Notes on a nanobody interface with a Ty1/copia-type reverse transcriptase domain

A tryptophan lies exposed on a helix of this target, a flat aromatic surface with a glutamate close by in the sequence. The target is a Ty1/copia-type reverse transcriptase domain-containing protein from Pentapetalae, and the sequence shown may be only one domain of it. The binder is a nanobody. Every structure here is computed, and each change in binding is a model's judgement of the predicted interface, not a measurement.

Target sequence: MIDCRPVDSPMDPNQKLTTEEGELFSDPERYRRLVGKLIYLTITRPDLSFAVGVVSQFMQAPCVGHWNAIIRILRYVKKAPGQGLLYEEKGSLQVSGYCDADWAGSPIDRRSTTGYCVFLGGNIISWKSKKQNVVARSTAEAEYRAMASLTCELIWVKQFLQELNFCDIQSMKMYCDNQAALHIASNPVFHERTKHIEIDCHFVREKLLSKEICTEFVGSNDQLADMLTKSLRGPRIEFICSKLGTYNLYAPA
Starting nanobody, the first reference: QVQLQESGGGLVQAGGSLRLSCAASGRTDDIEYVGWFRQAPGKEREFVAAIIFKVNETKYVDSVKGRFTISRDNSKNTVYLEMNSLKPEDTAVYYCGARAETPLGGGVYETDDYWGQGTQVTVSS

Predicted starting complex, target first:
Amino acid sequence: MIDCRPVDSPMDPNQKLTTEEGELFSDPERYRRLVGKLIYLTITRPDLSFAVGVVSQFMQAPCVGHWNAIIRILRYVKKAPGQGLLYEEKGSLQVSGYCDADWAGSPIDRRSTTGYCVFLGGNIISWKSKKQNVVARSTAEAEYRAMASLTCELIWVKQFLQELNFCDIQSMKMYCDNQAALHIASNPVFHERTKHIEIDCHFVREKLLSKEICTEFVGSNDQLADMLTKSLRGPRIEFICSKLGTYNLYAPA
Amino acid sequence: QVQLQESGGGLVQAGGSLRLSCAASGRTDDIEYVGWFRQAPGKEREFVAAIIFKVNETKYVDSVKGRFTISRDNSKNTVYLEMNSLKPEDTAVYYCGARAETPLGGGVYETDDYWGQGTQVTVSS
Repeated sequence: MIDCRPVDSPMDPNQKLTTEEGELFSDPERYRRLVGKLIYLTITRPDLSFAVGVVSQFMQAPCVGHWNAIIRILRYVKKAPGQGLLYEEKGSLQVSGYCDADWAGSPIDRRSTTGYCVFLGGNIISWKSKKQNVVARSTAEAEYRAMASLTCELIWVKQFLQELNFCDIQSMKMYCDNQAALHIASNPVFHERTKHIEIDCHFVREKLLSKEICTEFVGSNDQLADMLTKSLRGPRIEFICSKLGTYNLYAPA
Repeated sequence: QVQLQESGGGLVQAGGSLRLSCAASGRTDDIEYVGWFRQAPGKEREFVAAIIFKVNETKYVDSVKGRFTISRDNSKNTVYLEMNSLKPEDTAVYYCGARAETPLGGGVYETDDYWGQGTQVTVSS
């Protein structure tokens, strides 16, 4: 098992893991320790965030299938063991972010996963993958909750940079690949169908009205937050990683 | 696993003041933001004010700007709504709502919405 061949993605996009994936794994403490180590890798590897999040859900009673999913993550890491983020010094003042949701994507409970990533200039500086508690009634609702999460993070980044006197940020861009969610965000009157996300709607809308944040549509092929909400095929992972400023070299130490 | 309890409602004359409290219990470290909402009889529930904990920002509906102030006391896990210069049109049941982010382990989070039971505010003319 140790010298497995590399793979091009951290999780099989055709496989949705459930609580029953074969026999119980014989060493659940080893499962937990390995997941713990993988969590540290997500600090510098946003491409691992979704897959590590998935396997983390089974730490109490892991099955052999869940263990095999961990082994796949390790095979993916083996492909580029020195891969990480390189932050470049430059004068870019743009703060922007991508948000995405995978509507009803959880095979366990059909809840959506929210993902976002934030950039300062060309460098990714923050990202998160979150499972939504409620079952969203549509793709647009799931995406709108993702917009709310990204909005909070964008404002935090702006305040942090202003506190450091780093730059004067006037407006930040939020990219979303759902036109209906963008329409809900720009509508001045909340409809009956948005009452269950009412807090999120008010927060996002007020930041758009003040022009602190501006929305922009992005096509699904250019949605960088996809790596945080779903498993992706190798070529797609490679494309997204190329946009993150990923650094892949032999460690010079 | 957050419970919210409003208090501080009551009867007050126009021009008067009240202070509403929203006390949170349970997994209060998971709360991302708290909002105050109100519903008058026969009307839709409307947004009043919110505080976003991570960024310490507040937001108000235009009709209450300059009269209402939302604040928090982290040591007591309580959010306040100071209502000054009250008008009869402020009469409603006031609800606090919170959005929480609960870690499930391994970097996975759940987001939840929680609501209190409401407290009545009546402003007499």

Numbering runs sequentially along each chain, so it is not a standard antibody scheme. The tryptophan is W156, and the glutamate is E153. In the starting model the nanobody's CDR2 covers this helix and reaches a second one carrying I199, F203 and E206. Its CDR3 lies along a basic strand, K128 to K131, and the loop residue N133. Each mutant below is compared with the reference, the best design so far.

1. The first mutant carries two CDR3 edits, G to S at position 106 and D to N at position 112. G106 makes only light contact with the target, near I39 and G53, while D112 hydrogen-bonds to N133. The mutant ranks level with the reference, which stays. S106 now forms a backbone hydrogen bond to T42 and rests against I43, but N112 has only slight contact with N133. Gains at one end of the loop may offset losses at the other.

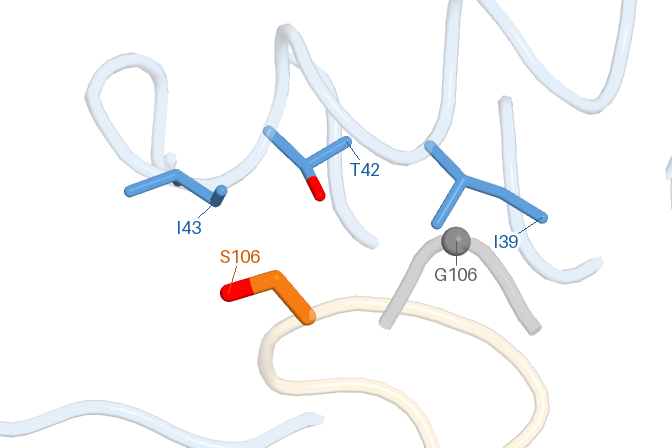
G106S with target residues I39, T42 and I43; the old side chain is gray, the new one orange and the target blue, with the old binder laid onto the new pose. In every panel, a dashed line is a polar contact in that particular model; the text goes by what most predictions agree on, which may be fewer bonds.

2. The next edits are V to N at position 55, in CDR2, and E to Y at position 110, in CDR3. V55 sits against I155, W156 and Q159 and makes a backbone hydrogen bond to Q159; E110 forms a salt bridge with R111. The mutant is predicted to bind far more weakly, and the reference stays. Its pose is too uncertain to read contacts from. A polar side chain probably suits the nonpolar surface at 55 poorly, though the edit at 110 may share the blame.

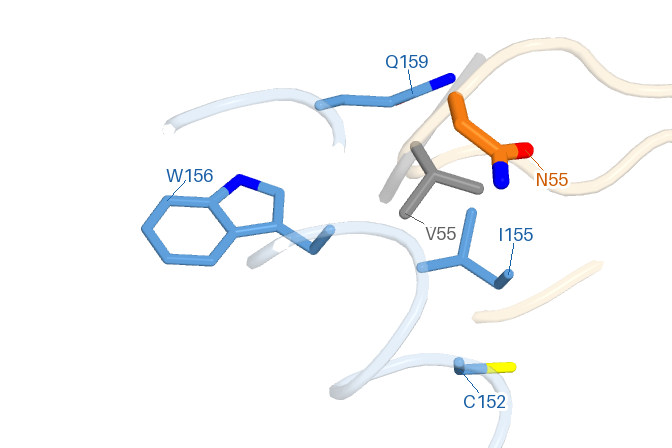
V55N with target residues C152, I155, W156 and Q159.

3. Here K becomes L at position 54 in CDR2, and G becomes D at position 106. K54 lies over C152 and W156 and forms a salt bridge with E153; G106 has its light contacts near I39 and G53. The mutant scores far below the reference, which is kept. No reliable new contacts emerge. Leucine cannot pair with E153, a likely part of the loss, but the pair of edits cannot be separated.

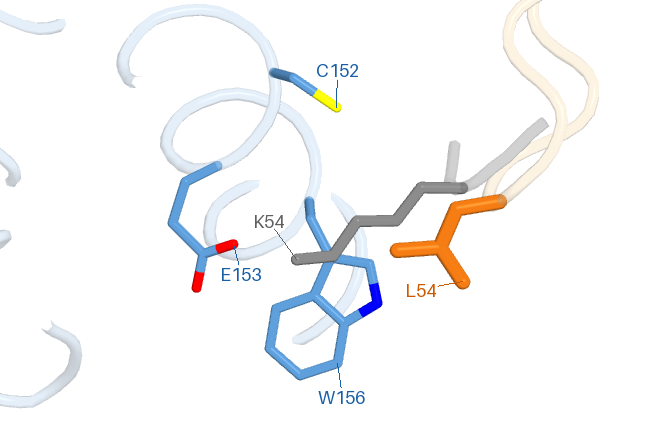
K54L with target residues C152, E153 and W156, the variant laid onto the earlier design's pose.

4. A single edit follows: E to P at position 101 in CDR3. E101 forms salt bridges with K128 and K130 on the basic strand. The mutant comes out behind in the prediction, so the reference is unchanged. The modelled pose is not dependable, but proline carries no charge to answer the two lysines, which plausibly accounts for the drop.

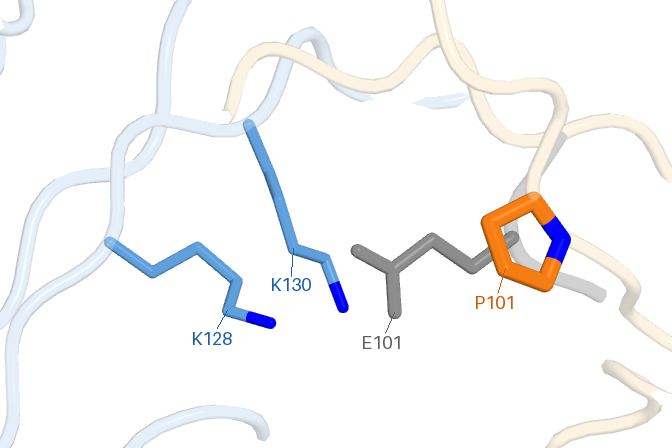
E101P with target residues K128 and K130.

5. At position 59 in CDR2, K becomes D. K59 packs against E206 and forms a salt bridge with it. Reversing the charge leaves the predicted binding about where it was, and the reference stays. D59 still rests on E206 but now forms its salt bridge with K207. With both charges present on this helix, either sign can probably find a partner.

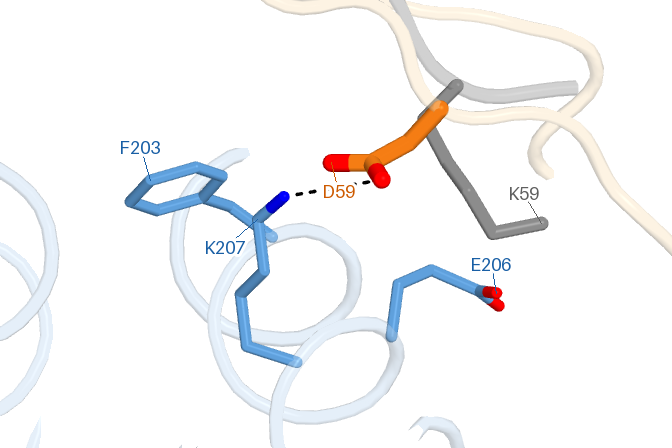
K59D with target residues F203, E206 and K207.

6. Position 55 returns, this time alone: V to A. V55 covers I155, W156 and Q159. The mutant ranks worse than the reference, which is retained. The new pose is not trustworthy in detail, but alanine is nonpolar like valine and simply smaller, so lost bulk is the likely reason.

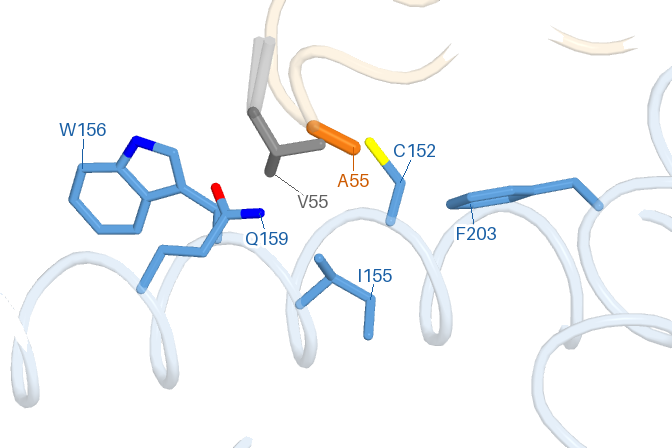
V55A with target residues C152, I155, W156, Q159 and F203.

7. This mutant has E to K at position 57 in CDR2 and G to L at position 106. E57 forms a salt bridge with K207 and sits near the like-charged E212; G106 is still only lightly engaged. The prediction shows no real change, and the reference stands. K57 now faces K207, charge against like charge, while L106 rests on I43 and makes a backbone hydrogen bond to T42. The new loop contacts may compensate for the lost salt bridge.

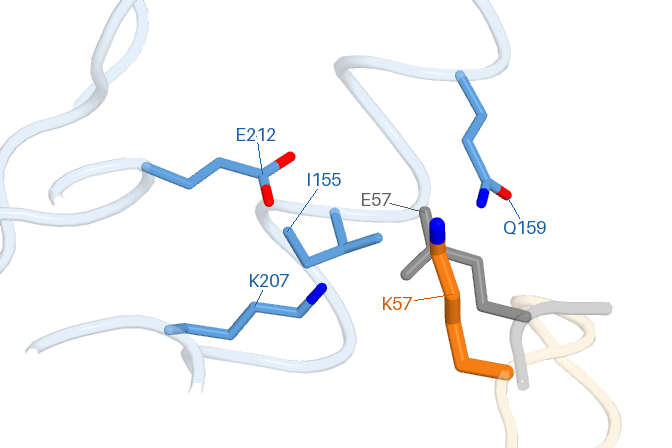
E57K with target residues I155, Q159, K207 and E212.

8. D becomes Y at position 113, near the end of CDR3. D113 has only slight contact with R145 and H196. Even so, the mutant is predicted to bind more weakly, and the reference holds. The pose is unclear, and such light contacts explain little; losing a negative charge near R145 is one possible reason.

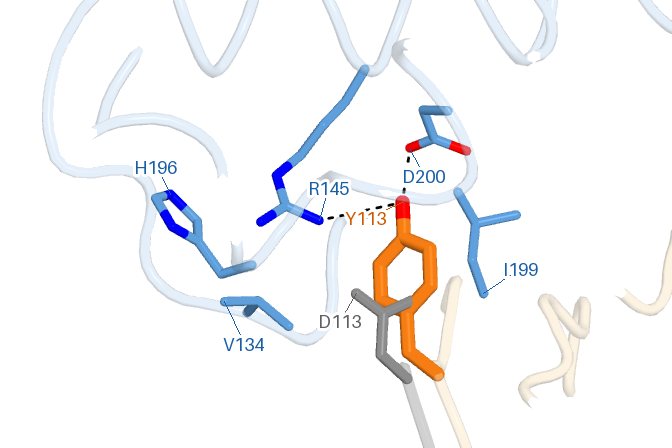
D113Y with target residues V134, R145, H196, I199 and D200.

9. The edit is Y to W at position 109 in CDR3. Y109 packs on K128 and K130, and its backbone pairs with that of K131. The mutant ranks level with the reference, which remains. W109 keeps K128 and the K131 pairing and adds a backbone hydrogen bond with S129, but gives up K130. One large aromatic ring seems able to stand in for another.

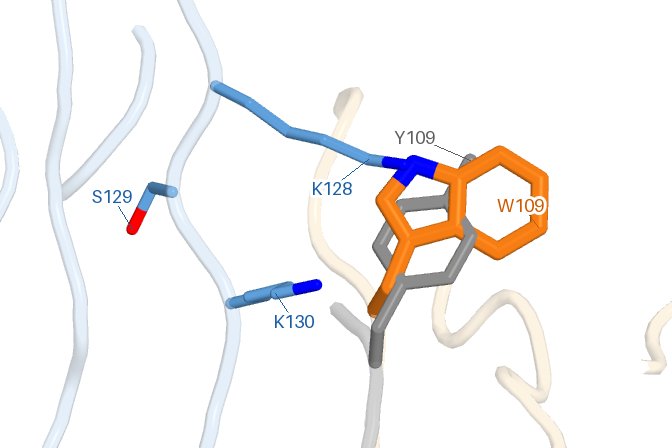
Y109W with target residues K128, S129 and K130.

10. In CDR2, I becomes F at position 52. I52 packs on F203. The mutant scores above the reference and replaces it, so F52 is carried forward. F52 touches both I199 and F203, and neighbouring A50 now reaches I199 as well, although Y33 loses its hydrogen bond to D200. The larger aromatic side chain probably covers more of this nonpolar patch.

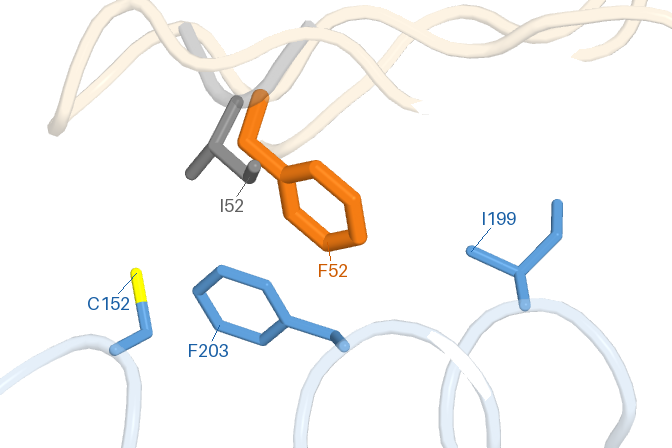
I52F with target residues C152, I199 and F203.

11. On the new reference, V to A at position 55 is combined with D to P at position 113. V55 now reaches F203 as well as I155, W156 and Q159, and D113 packs on N133. The mutant comes out far behind in the prediction, and the reference keeps F52 with V55 and D113. No firm pose shows the new contacts. Lost bulk at 55 is again a likely factor, with the share due to P113 unknown.

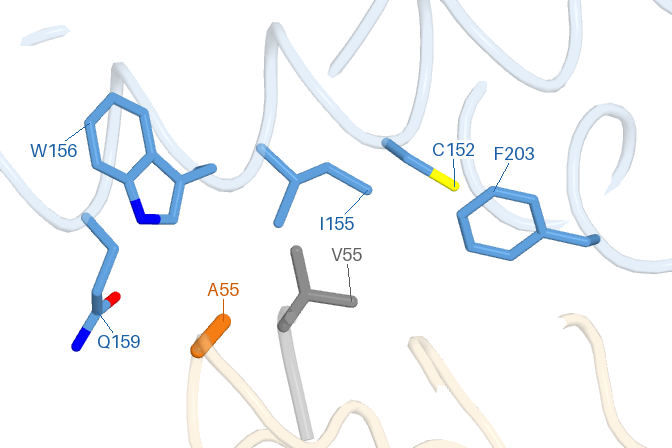
V55A with target residues C152, I155, W156, Q159 and F203.

12. The edits are K to H at position 59 and T to I at position 111. K59 packs on F203 and E206, with a salt bridge to E206; T111 packs on K130, and both its backbone and its side chain hydrogen-bond to the strand. The mutant ranks far better and becomes the reference, carrying H59 and I111. H59 lies against H202 and F203, while I111 touches K130 and Q132 and pairs through its backbone with K131 and N133. Added nonpolar and aromatic contact may help, but the two edits cannot be told apart.

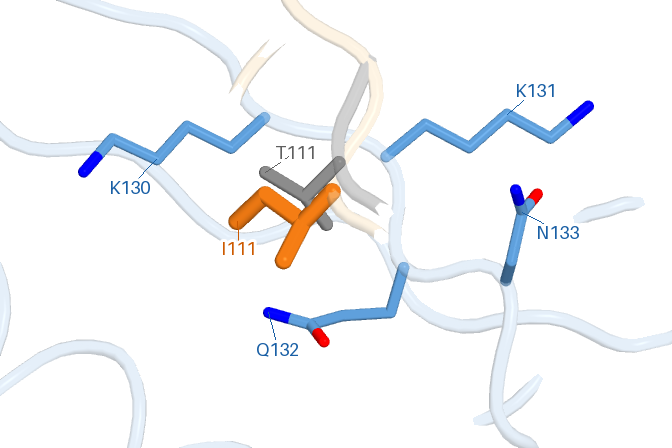
T111I with target residues K130, K131, Q132 and N133.

13. At position 112, D becomes E. D112 hydrogen-bonds to N133 and packs on it. Predicted binding barely moves, and the reference stays. E112 still packs on N133 but loses the hydrogen bond, and nearby E110 lets go of N133 too. The contacts alone would suggest a loss, so they do not explain the result.

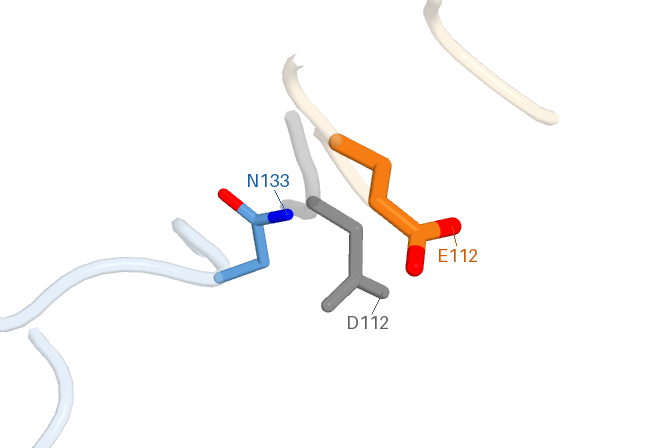
D112E with target residue N133.

14. K to R at position 54 comes with G to N at position 107 in CDR3. K54 packs on Y40, C152 and W156 and holds its salt bridge with E153; G107 pairs through its backbone with S129. The mutant scores about the same, leaving the reference in place. R54 keeps E153 and W156, and N107 keeps S129 while adding a side-chain hydrogen bond to the backbone of W127. Arginine preserves the positive charge, which probably matters most at 54.

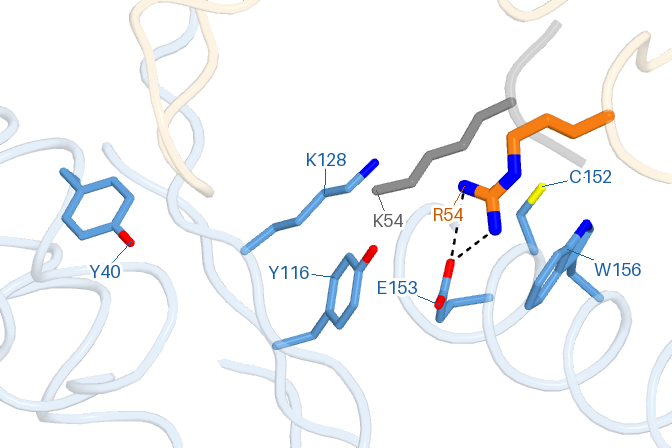
K54R with target residues Y40, Y116, K128, C152, E153 and W156.

15. V to A at position 55 is now joined by G to I at position 107. V55 packs on C152, I155, W156 and Q159, with its backbone bonded to Q159; G107 has its backbone pairing with S129. The mutant is predicted to bind far more weakly, and the reference survives. A55 keeps the backbone bond but packs only on I155, while I107 touches G53 and S129 without the pairing. The smaller side chain likely gives up useful cover, though I107 may contribute to the loss.

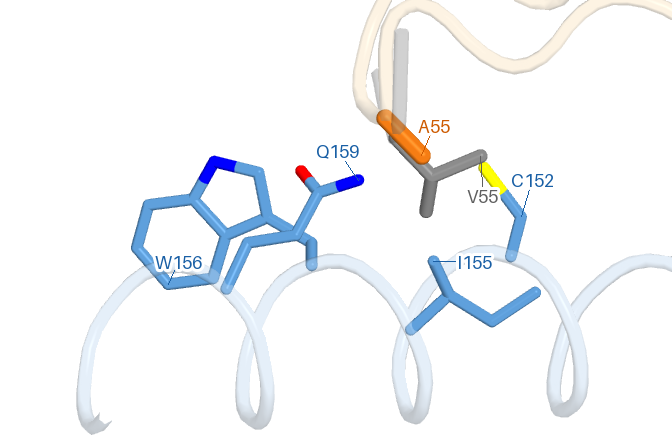
V55A with target residues C152, I155, W156 and Q159, the old binder laid onto the new pose.

16. Two glycines become aspartates, at position 35 in CDR1 and position 107 in CDR3. G35 only grazes I199; G107 pairs with S129. The mutant ranks worse, and the reference is unchanged. D107 actually gains hydrogen bonds to T42, S49 and W127 and keeps S129, but Y33 loses its bond to D200 and F37 its packing on I199. A charge at 35, beside nonpolar I199, may be unwelcome, though neither edit is tested alone.

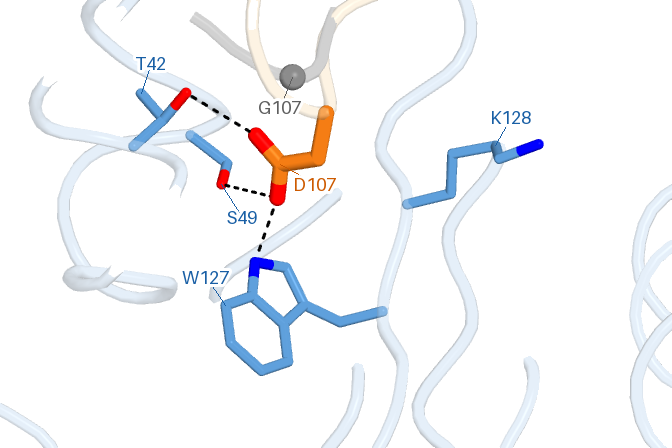
G107D with target residues T42, S49, W127 and K128, the old binder laid onto the new pose.

17. The edits are V to I at position 55 and I to E at position 111. V55 covers C152, I155, W156 and Q159; I111 packs on K130 and Q132 and pairs with K131 and N133. The mutant comes out ahead in the prediction and becomes the reference. I55 keeps all of V55's contacts and adds F203. E111 keeps the backbone pairing and forms salt bridges with K130 and R145. Extra bulk at 55 and negative charge at 111 both fit their surroundings, but their shares are unknown.

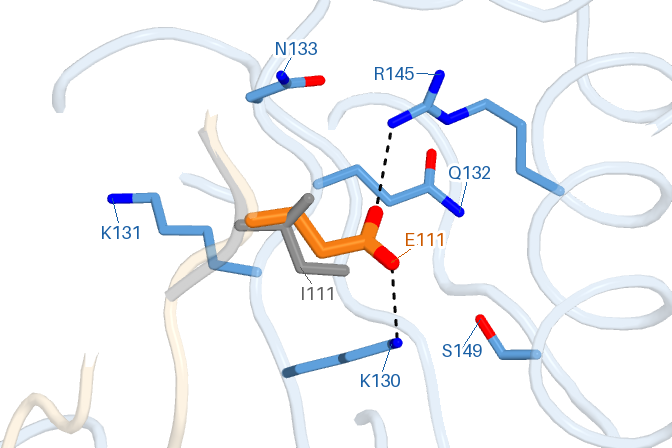
I111E with target residues K130, K131, Q132, N133, R145 and S149, the old binder laid onto the new pose.

This last mutant is the overall best. It differs from the starting nanobody by F52, I55, H59 and E111, and is predicted to bind far more tightly.

Final nanobody: QVQLQESGGGLVQAGGSLRLSCAASGRTDDIEYVGWFRQAPGKEREFVAAIFFKINETHYVDSVKGRFTISRDNSKNTVYLEMNSLKPEDTAVYYCGARAETPLGGGVYEEDDYWGQGTQVTVSS

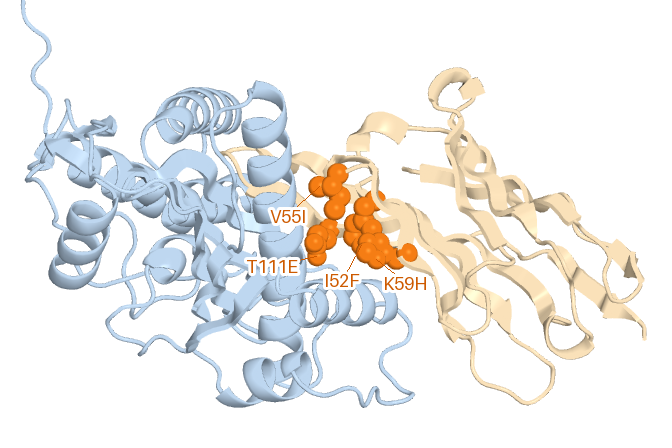
The whole final complex, with the target pale blue, the binder pale orange and the side chains that differ from the start shown as orange spheres.

What does this target want from a binder? The predictions favor a nonpolar CDR2 centre with charged residues around it. Position 55 needs a bulky nonpolar side chain over I155 and W156: alanine alone ranks worse, asparagine fails in company, and isoleucine appears in a winning pair. Position 52 favors phenylalanine against I199 and F203. Position 54 should probably stay positive to meet E153, since arginine is tolerated and leucine belongs to a losing pair. Position 59 is more forgiving; aspartate matches lysine, and histidine arrives in a strongly improved pair.

Along the basic strand, the predictions favor negative charge at 101, facing K128 and K130. Glutamate at 111 fits the same logic near K130 and R145, although isoleucine also appears in a winning pair there. A large aromatic serves at 109, and aspartate is best kept at 113. Position 112 tolerates modest changes.

The things to avoid are shrinking or polar edits at 55, proline at 101 and tyrosine at 113. More tentatively, aspartate at 106 and at 35, and isoleucine or aspartate at 107, occur only in losing pairs, so each deserves a test alone.